# Shaping a minibinder against the carboxysome shell protein CcmK

The binder covers two neighboring surfaces of CcmK, a carboxysome shell protein from Cyanophyceae: the face of a β-sheet and a helical stretch near the C-terminus. The binder itself has 72 residues, arranged as a helix and four strands.

Target sequence: MTIAIGMVQVKGYPSALQVADGMVKAAQVTVVSCESIGAAYWTVVIRGDVAEVNAAVAAGIDAVRSVHGGEVVSHQIIARPEGNLEPVLPINPDAAARLDDYLL

Starting binder sequence: SEDARRVEEAFERTMRKVARFQADHPLLRVDTEVVRLENGGANIFFFVADWLHWVAITPEGETRVGSVNMSN

Folding the sequences together gives this model.
């Protein structure tokens, strides 16, 4: 199973809800984030097998059609890139998660 | 424009923070993917071991950080 992330950004909370609903109804994916950025933008992030994420993102974009004035700002599918390897030594596995601490 | 300047400042600040992380963790490989949006914003993705981190930048230069573990 190849894990991927799907990201769909929309304007307005009603559109974000329809995206999330459309995605989870269309495919075996998990919503891992549904958060606003600034005043108007909402980002829905899903995780699943790459085939499921592709189907979900397509369905989420279609779902915005049912929202008056709905607008998809962007969408991406991000798969694990080749060459990202686990550490060879028994290194603290939490180090990679701590990048958040630097970014915040 | 002012918005474009704010976006570029947010992008540069993000890359400096990642550079500091990399200096502190020289054995971790950080793979970066940058997506510039037509509206002037950007989404920046960082793969580190089993983690995906991202910084989303609005056309006005506002940011949001998120992360998810790709193995769970």
């Amino acid at each position: 199973m190849t894990i991927a992330i799907g990201m769909v950004q929309v304007k307005g909370y009603p559109s974000a809800l329809q995206v999330a609903d459309g995605m989870v109804k269309a495919a075996q994916v998990t919503v891992v984030s549904c958060e606003s950025i600034g005043a108007a933008y909402w980002t829905v992030v899903i995780r699943g097998d790459v085939a499921e994420v592709n189907a979900a993102v397509a369905a989420g974009i279609d779902a915005v059609r049912s929202v008056h004035g709905g607008e998809v700002v962007s969408h991406q599918i991000i798969a694990r890139p080749e060459g990202n390897l686990e550490p060879v030594l028994p290194i603290n596995p939490d180090a990679a998660a701590r990048l958040d601490d630097y970014l915040l | 424009s002012e918005d474009a300047r704010r976006v570029e400042e947010a992008f540069e600040r993000t890359m400096r923070k990642v550079a500091r992380f990399q200096a502190d963790h020289p054995l971790l490989r950080v793979d970066t993917e940058v997506v510039r949006l037509e509206n002037g914003g950007a989404n920046i993705f960082f793969f580190v071991a089993d983690w995906l981190h991202w910084v989303a930048i609005t056309p006005e230069g506002e940011t949001r950080v998120g992360s998810v573990n790709m193995s769970n």

Every structure and outcome here comes from computer prediction, with no assay behind it. Each variant is built on and compared with the working design, the best so far. Swaps are always in the binder, and the residues they touch belong to the target.

## The target's C-terminal helix and nearby sheet

Q: Binder Phe21 lies against target Ala95, Leu99 and Tyr102, while Glu60 grazes Tyr41. What does Phe21Leu + Glu60Asp do?

A: Predicted affinity falls sharply. Leu21 no longer reaches Ala95, Asp60 has no steady partner, and binder His53 and Ser67 lose their hydrogen bonds to target Asp100. The ring probably fills this hydrophobic patch better than leucine, though Asp60 may share the blame.

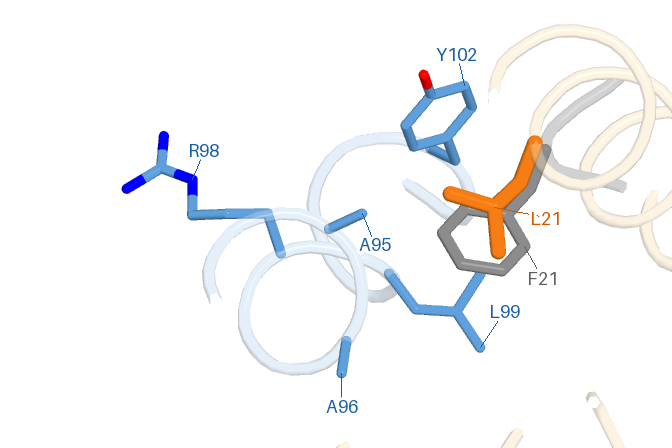
Phe21Leu beside target Ala95, Leu99 and Tyr102, with the old side chain gray, the new one orange and target residues blue. These views use one predicted model apiece and draw its polar contacts as dashes; only those that persist from model to model count as bonds in the text.

Q: Binder Asp24 rests on target Tyr102 and hydrogen-bonds to it, and Glu33 brushes Ile78. How does Asp24Asn + Glu33Asp fare?

A: It underperforms in silico. Asn24 keeps the hydrogen bond but loses the packing, and Asp33 drifts off Ile78. A charged carboxylate may be the better partner for the tyrosine hydroxyl, but the swaps cannot be separated.

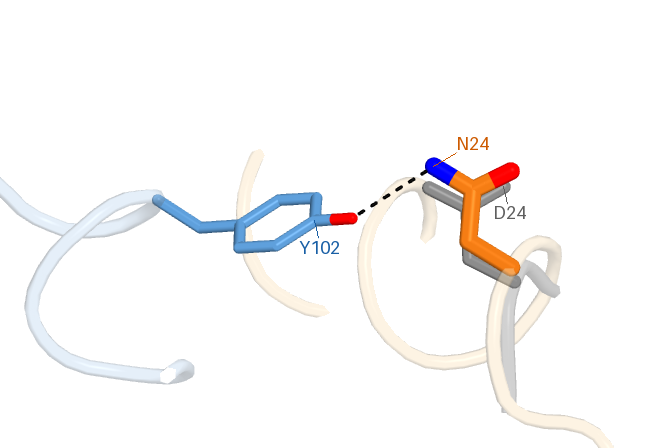
Asp24Asn beside target Tyr102.

Q: Binder Phe11 has no steady target contact, His25 leans on Tyr102, and the Ala49 backbone hydrogen-bonds to Arg80. What follows from Phe11Val + His25Val + Ala49Gly?

A: Predicted binding is essentially unchanged. Val11 stays clear of the target, Val25 skims Ala95 and Gly49 skims Ala96. The lost loop contacts seem dispensable, or are offset by binder Leu28 settling against Ala96.

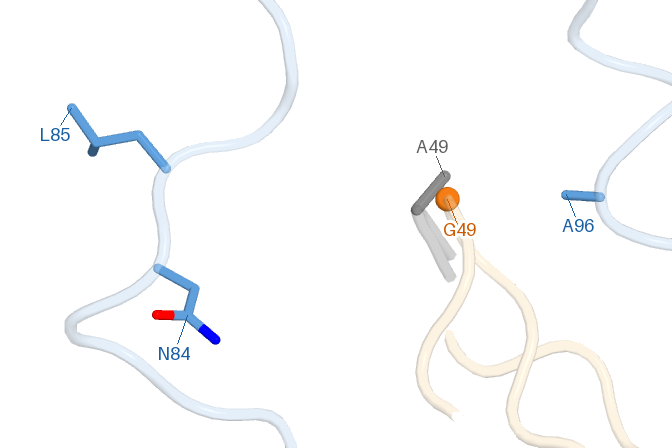
Ala49Gly with target Asn84, Leu85 and Ala96.

Q: Binder Val18 grazes target Leu99 and Leu103, Asn43 hydrogen-bonds to Gln9 and Gln76, and Val55 sits against Leu103. What comes of Val18Leu + Asn43Gln + Val55Gln?

A: Computed binding goes down. Leu18 only brushes Leu99, Gln43 trades both hydrogen bonds for contact with Ile37 and Thr43, and Gln55 hardly meets Leu103. Asparagine's length probably suits the target's glutamines, and a polar group is a poor match for leucine.

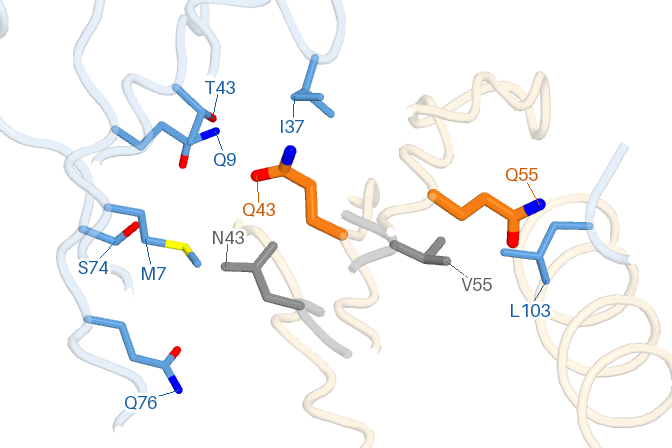
Asn43Gln and Val55Gln with target Gln9, Ile37, Thr43, Gln76 and Leu103.

Q: Binder Asp24 holds target Tyr102, Asp31 lightly touches Asn84, and Asn39 skims Tyr41 and Val73. What happens with Asp24Glu + Asp31Asn + Asn39Ile?

A: The calculation strongly disfavors it and cannot place the binder reliably, so there are no new contacts to read. Glutamate may overshoot Tyr102, since Asp24 had the closest contact of the three, but this is a guess.

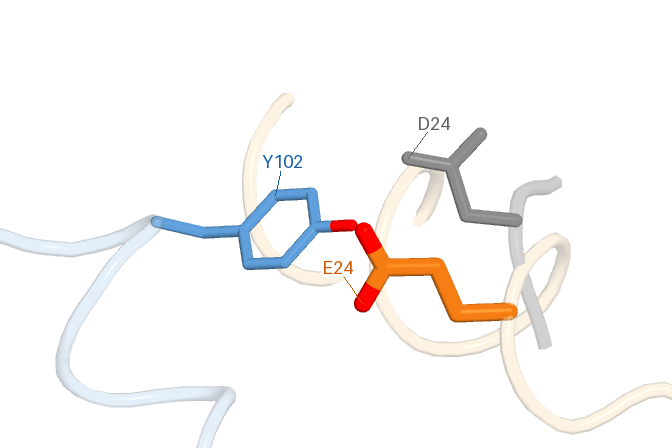
Asp24Glu near target Tyr102, with the variant laid onto the earlier design's pose.

## The sheet face and its rim

Q: Binder Ala56 barely reaches target Gln9 and Ile37. Arg64 touches Ile37, forms a salt bridge with Glu35 and hydrogen-bonds to the Ser36 backbone. How does Ala56Val + Arg64Lys compare?

A: Predicted affinity rises, and this becomes the working design. Val56 nestles against Met7 and Ile37, while Lys64 keeps the salt bridge and the Ile37 contact. Valine filling a hydrophobic gap is the likelier cause, although it is not tested alone.

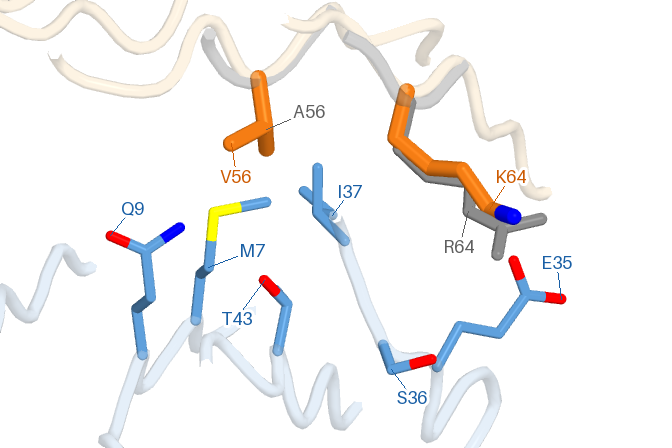
Ala56Val and Arg64Lys with target Met7, Glu35, Ser36 and Ile37.

Q: Binder Leu37 rests on target Ser74, and the Asn69 backbone hydrogen-bonds to Arg47. What does Leu37Tyr + Asn69Arg do?

A: Computed binding goes down steeply. Tyr37 lies against Gln9, Ile37 and Thr43, and Arg69 loses the backbone bond. Binder Val35 and Asn43 also let go of Gln76. The tyrosine may shift the sheets out of alignment, and Arg69 may repel Arg47.

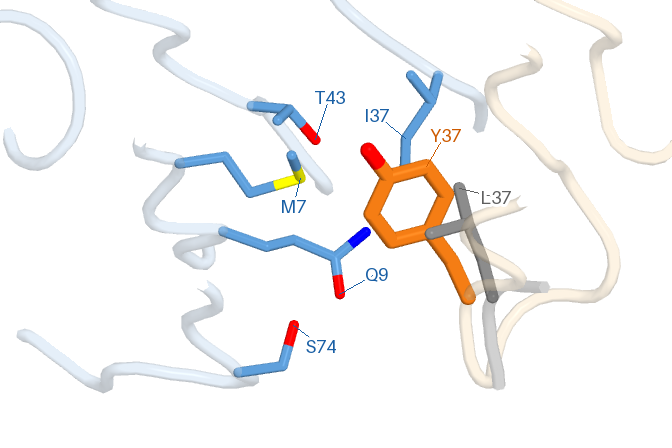
Leu37Tyr with target Gln9, Ile37, Thr43 and Ser74, the old binder laid onto the new pose.

Q: Binder Phe45 covers target Met7, Gln76 and Ile78, Phe47 spans Ile78 to Pro81, and Glu60 grazes Tyr41. What is the effect of Phe45Leu + Phe47Tyr + Glu60Asp?

A: Predicted binding is greatly reduced. Leu45 loses Gln76, Tyr47 keeps only Ile78 and Pro81, Asp60 has no partner, and binder Val56 leaves Met7. Leucine may underfill the sheet face. However, Asp60 has now appeared in two large drops and remains a suspect.

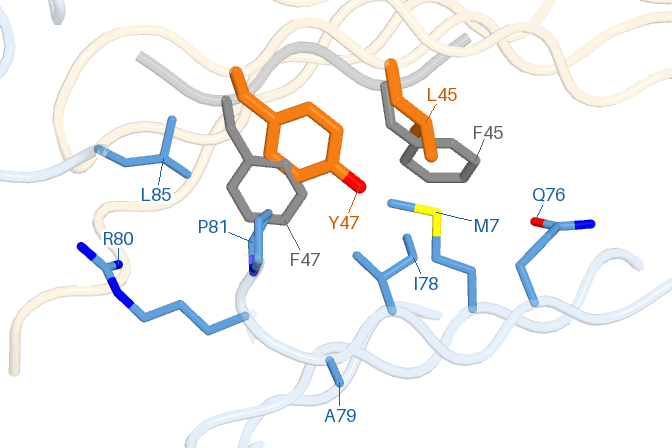
Phe45Leu and Phe47Tyr with target Met7, Gln76, Ile78 and Pro81.

Q: Binder Phe47 and Glu60 sit as before, and the Asn72 backbone hydrogen-bonds to target Arg47. What about Phe47Tyr + Glu60Gln + Asn72Glu?

A: Predicted affinity holds roughly steady. Tyr47 retains just Ile78, Gln60 makes no steady contact, and Glu72 forms a salt bridge with Arg47. Unless that bridge masks a cost, tyrosine is tolerated, which points to Leu45 or Asp60 in the previous variant.

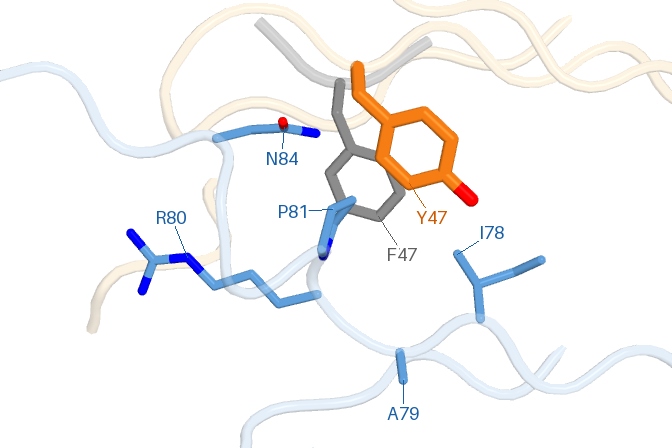
Phe47Tyr with target Ile78, Ala79, Arg80 and Pro81.

Q: Binder Leu28 touches target Ala95, and Val35 touches Gln76. What does Leu28Val + Val35Ile change?

A: Computed binding stays about level. Val28 moves to Ile91 and Ile35 remains on Gln76. Exchanging one aliphatic side chain for another seems to preserve equivalent packing.

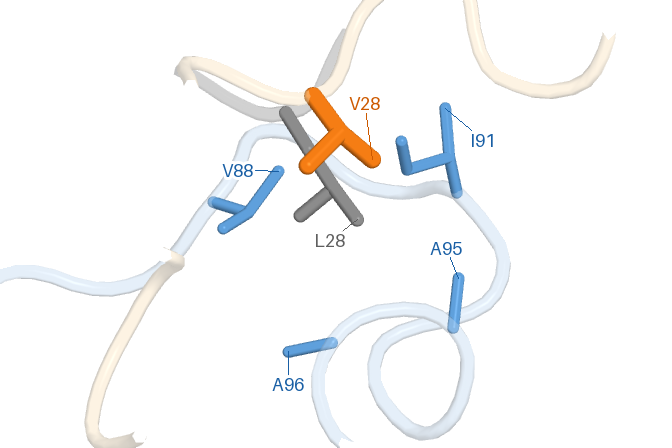
Leu28Val with target Val88, Ile91, Ala95 and Ala96.

Q: Binder Glu33 brushes target Ile78, while Trp54 lies across Met7, Ser33 and Val45. How does Glu33Phe + Trp54Phe perform?

A: It is disfavored by the calculation. Phe33 finds Pro81, but Phe54 no longer reaches Ser33, and binder Asn72 loses its bond to Arg47. The broader indole probably covers this part of the sheet better, though Phe33 could also contribute.

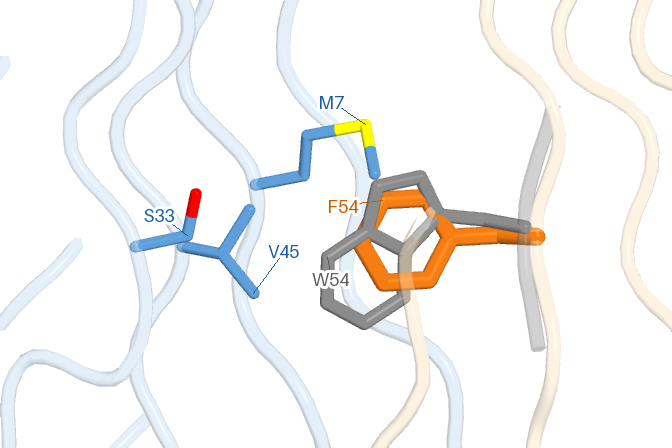
Trp54Phe with target Met7, Ser33 and Val45.

Q: Binder Glu33 brushes target Ile78, Thr58 contacts Ile37 and Tyr41, and the Asn69 backbone bonds to Arg47. What results from Glu33Gln + Thr58Ser + Asn69Ser?

A: It outperforms in silico and becomes the working design. Gln33 and Ser69 keep the old contacts, while Ser58 touches only Ile37. Binder Glu62 gains Ile37 and Met70 gains Arg80, but other contacts disappear, so the improvement has no clear structural explanation.

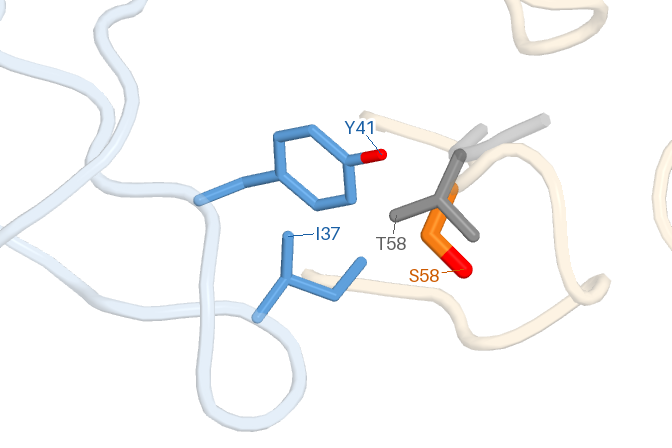
Thr58Ser with target Ile37 and Tyr41.

## Where the binder's strands and loops meet both surfaces

Q: Binder Val55 sits against target Leu103, and Glu62 touches Ile37 and hydrogen-bonds to the Gly38 backbone. What does Val55Glu + Glu62Val do?

A: Predicted affinity falls a long way. Glu55 hardly meets Leu103, and Val62 loses both partners. As with Gln55 earlier, a polar side chain probably suits this hydrophobic spot badly, and a charge should be costlier still. Losing the contacts at position 62 may add to the damage.

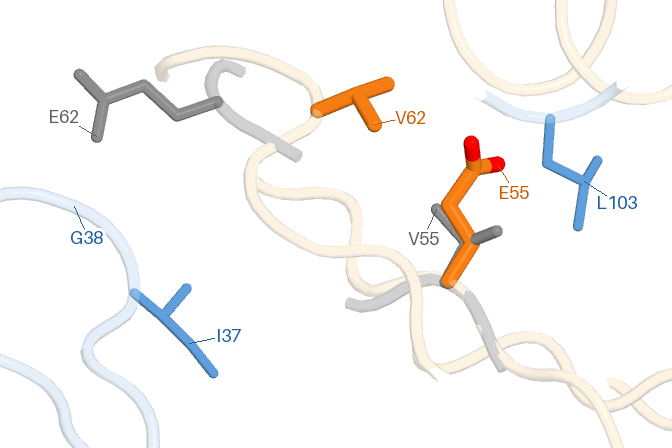
Val55Glu and Glu62Val with target Ile37, Gly38 and Leu103.

Q: Binder Leu37 touches target Ser74, Val48 touches Ala96, and Glu62 engages Ile37 and Gly38. How does Leu37Phe + Val48Met + Glu62Phe fare?

A: Predicted binding is about the same. Phe37 spreads over Gln9, Val73 and Ser74, Met48 adds Leu99, and Phe62 keeps Ile37 without the hydrogen bond. That bond appears nonessential, and a ring can evidently fit at position 37, but extra contact brings no net gain.

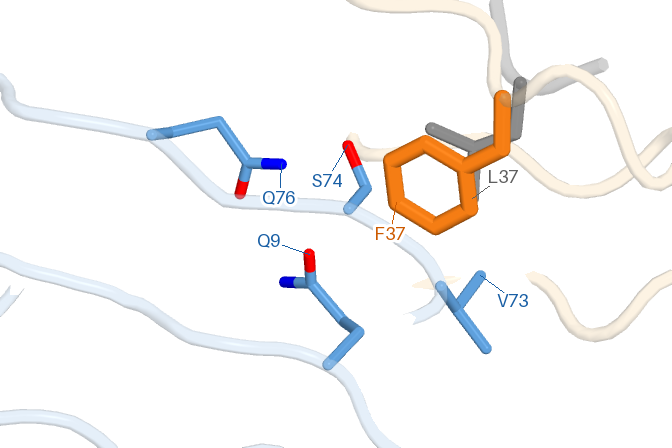
Leu37Phe with target Gln9, Val73, Ser74 and Gln76.

Q: Binder Ala23 has no steady target contact, Val35 touches Gln76, and Glu60 grazes Tyr41. What follows from Ala23Arg + Val35Ile + Glu60Leu?

A: Computed binding goes up, making this the working design. Ile35 stays on Gln76, while neither Arg23 nor Leu60 steadily touches the target. Binder Asn43 gains Met7 and a hydrogen bond to Gln9, giving up one to Ser74. Ile35 appeared earlier without benefit, so an indirect effect of the other swaps is plausible, perhaps through reduced negative charge.

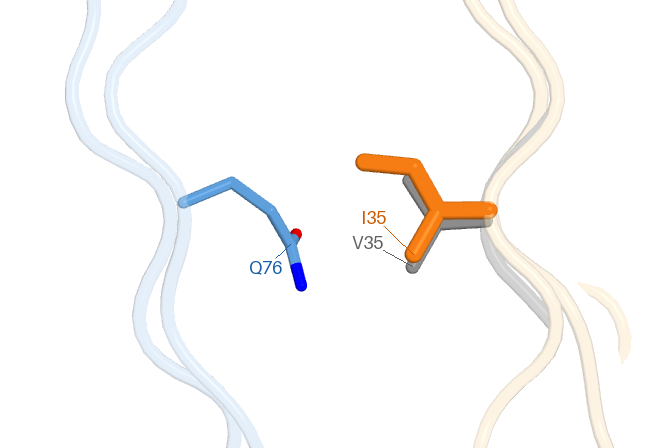
Val35Ile beside target Gln76.

Q: Binder His25 touches target Ala95 and Tyr102, Lys64 meets Glu35, Ile37 and the Ser36 backbone, and the Ser71 backbone bonds to Arg47. What does His25Lys + Lys64Arg + Ser71Glu do?

A: Predicted affinity is effectively unchanged. Lys25 only skims Ala95, Arg64 keeps Ser36 and Ile37 but leaves Glu35, and Glu71 preserves the backbone bond. Either basic residue seems acceptable at position 64, consistent with Val56 driving the earlier gain.

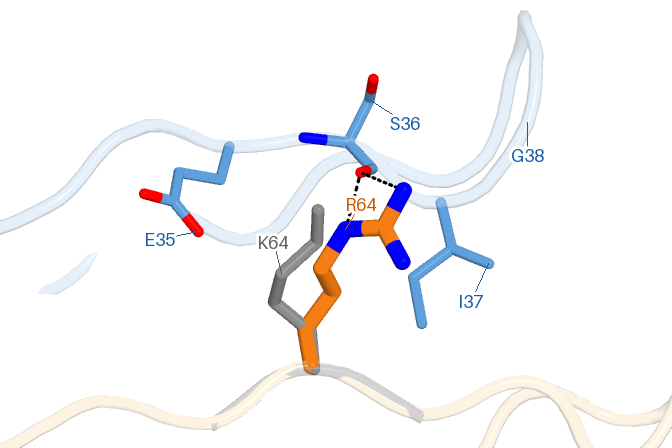
Lys64Arg with target Glu35, Ser36 and Ile37.

Q: Binder Leu28 touches target Ala95, Asn43 rests on Met7 and hydrogen-bonds to Gln9 and Gln76, and Asp50 brushes Arg80. What comes of Leu28Ile + Asn43Val + Asp50Glu?

A: It underperforms in silico by a wide margin. Ile28 adds Ile91 and Glu50 grazes Arg80 and Pro93, but Val43 retains only Met7. Valine's side chain cannot hydrogen-bond, so the abandoned glutamines are the likeliest cause, echoing the Gln43 variant.

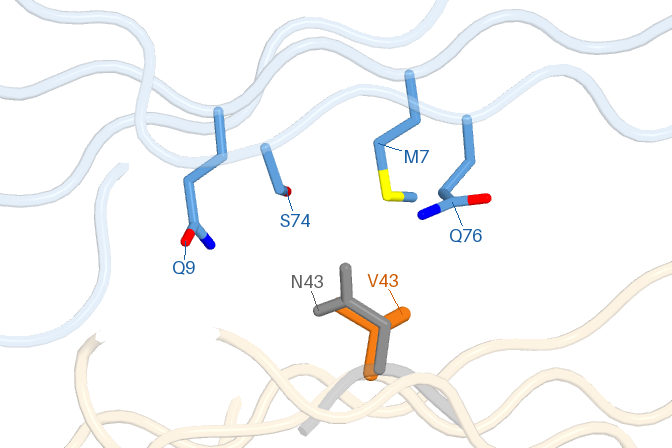
Asn43Val with target Met7, Gln9, Ser74 and Gln76.

Q: Binder Leu37 touches target Ser74, and Phe45 lies on Met7 and Ile78. How does Leu37Phe + Phe45Tyr compare?

A: Predicted binding is sharply reduced. Phe37 contacts Ser74 and Gln76, and Tyr45 keeps its packing while adding a hydrogen bond to Gln76. Binder Asn43, however, loses Met7, and Trp54 loses Ser33. Since Phe37 was tolerated in another combination, suspicion falls on the new hydroxyl, which may crowd a snug site.

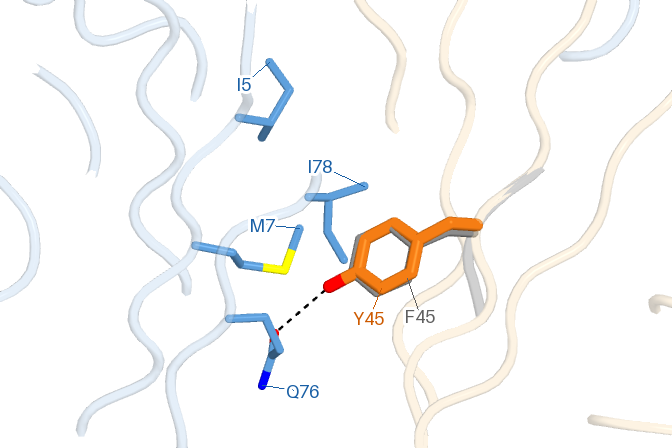
Phe45Tyr with target Ile5, Met7, Gln76 and Ile78.

## What CcmK asks of a binder

The best design carries Ala23Arg + Glu33Gln + Val35Ile + Ala56Val + Thr58Ser + Glu60Leu + Arg64Lys + Asn69Ser. Its predicted binding is greatly improved over the start, and its interface is modelled with confidence.

Final binder sequence: SEDARRVEEAFERTMRKVARFQRDHPLLRVDTQVIRLENGGANIFFFVADWLHWVVISPLGETKVGSVSMSN

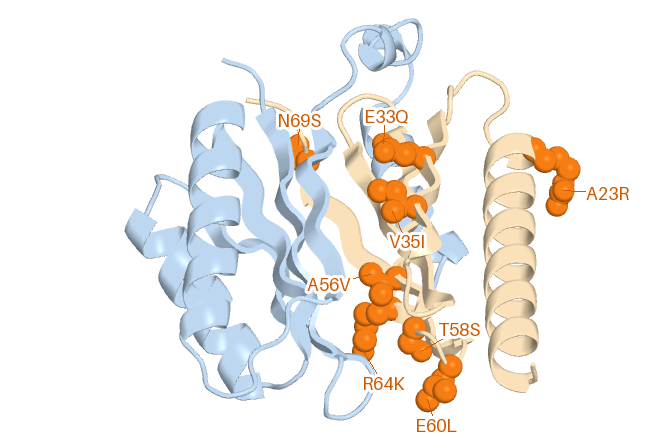
The whole final complex, with the target pale blue, the binder pale orange and side chains that differ from the start as orange spheres.

Because the swaps came in groups, each preference is an inference. Against the target's C-terminal helix, the predictions favor binder Phe21 on Ala95, Leu99 and Tyr102, the short acidic Asp24 at Tyr102, and hydrophobic Val55 on Leu103.

On the sheet, they favor binder Phe45, Trp54 and Val56 around target Met7, with Asn43 hydrogen-bonding to Gln9 and Gln76. At the rim, binder position 64 accepts lysine or arginine near target Glu35, and position 25 tolerates varied side chains.

The calculations argue against shrinking the binder's rings at 21, 45 and 54, adding a hydroxyl at 45, or replacing Asp24 or Asn43, even with close relatives. Polar residues at 55, aspartate at 60, and tyrosine at 37 paired with arginine at 69 also appear only in disfavored variants.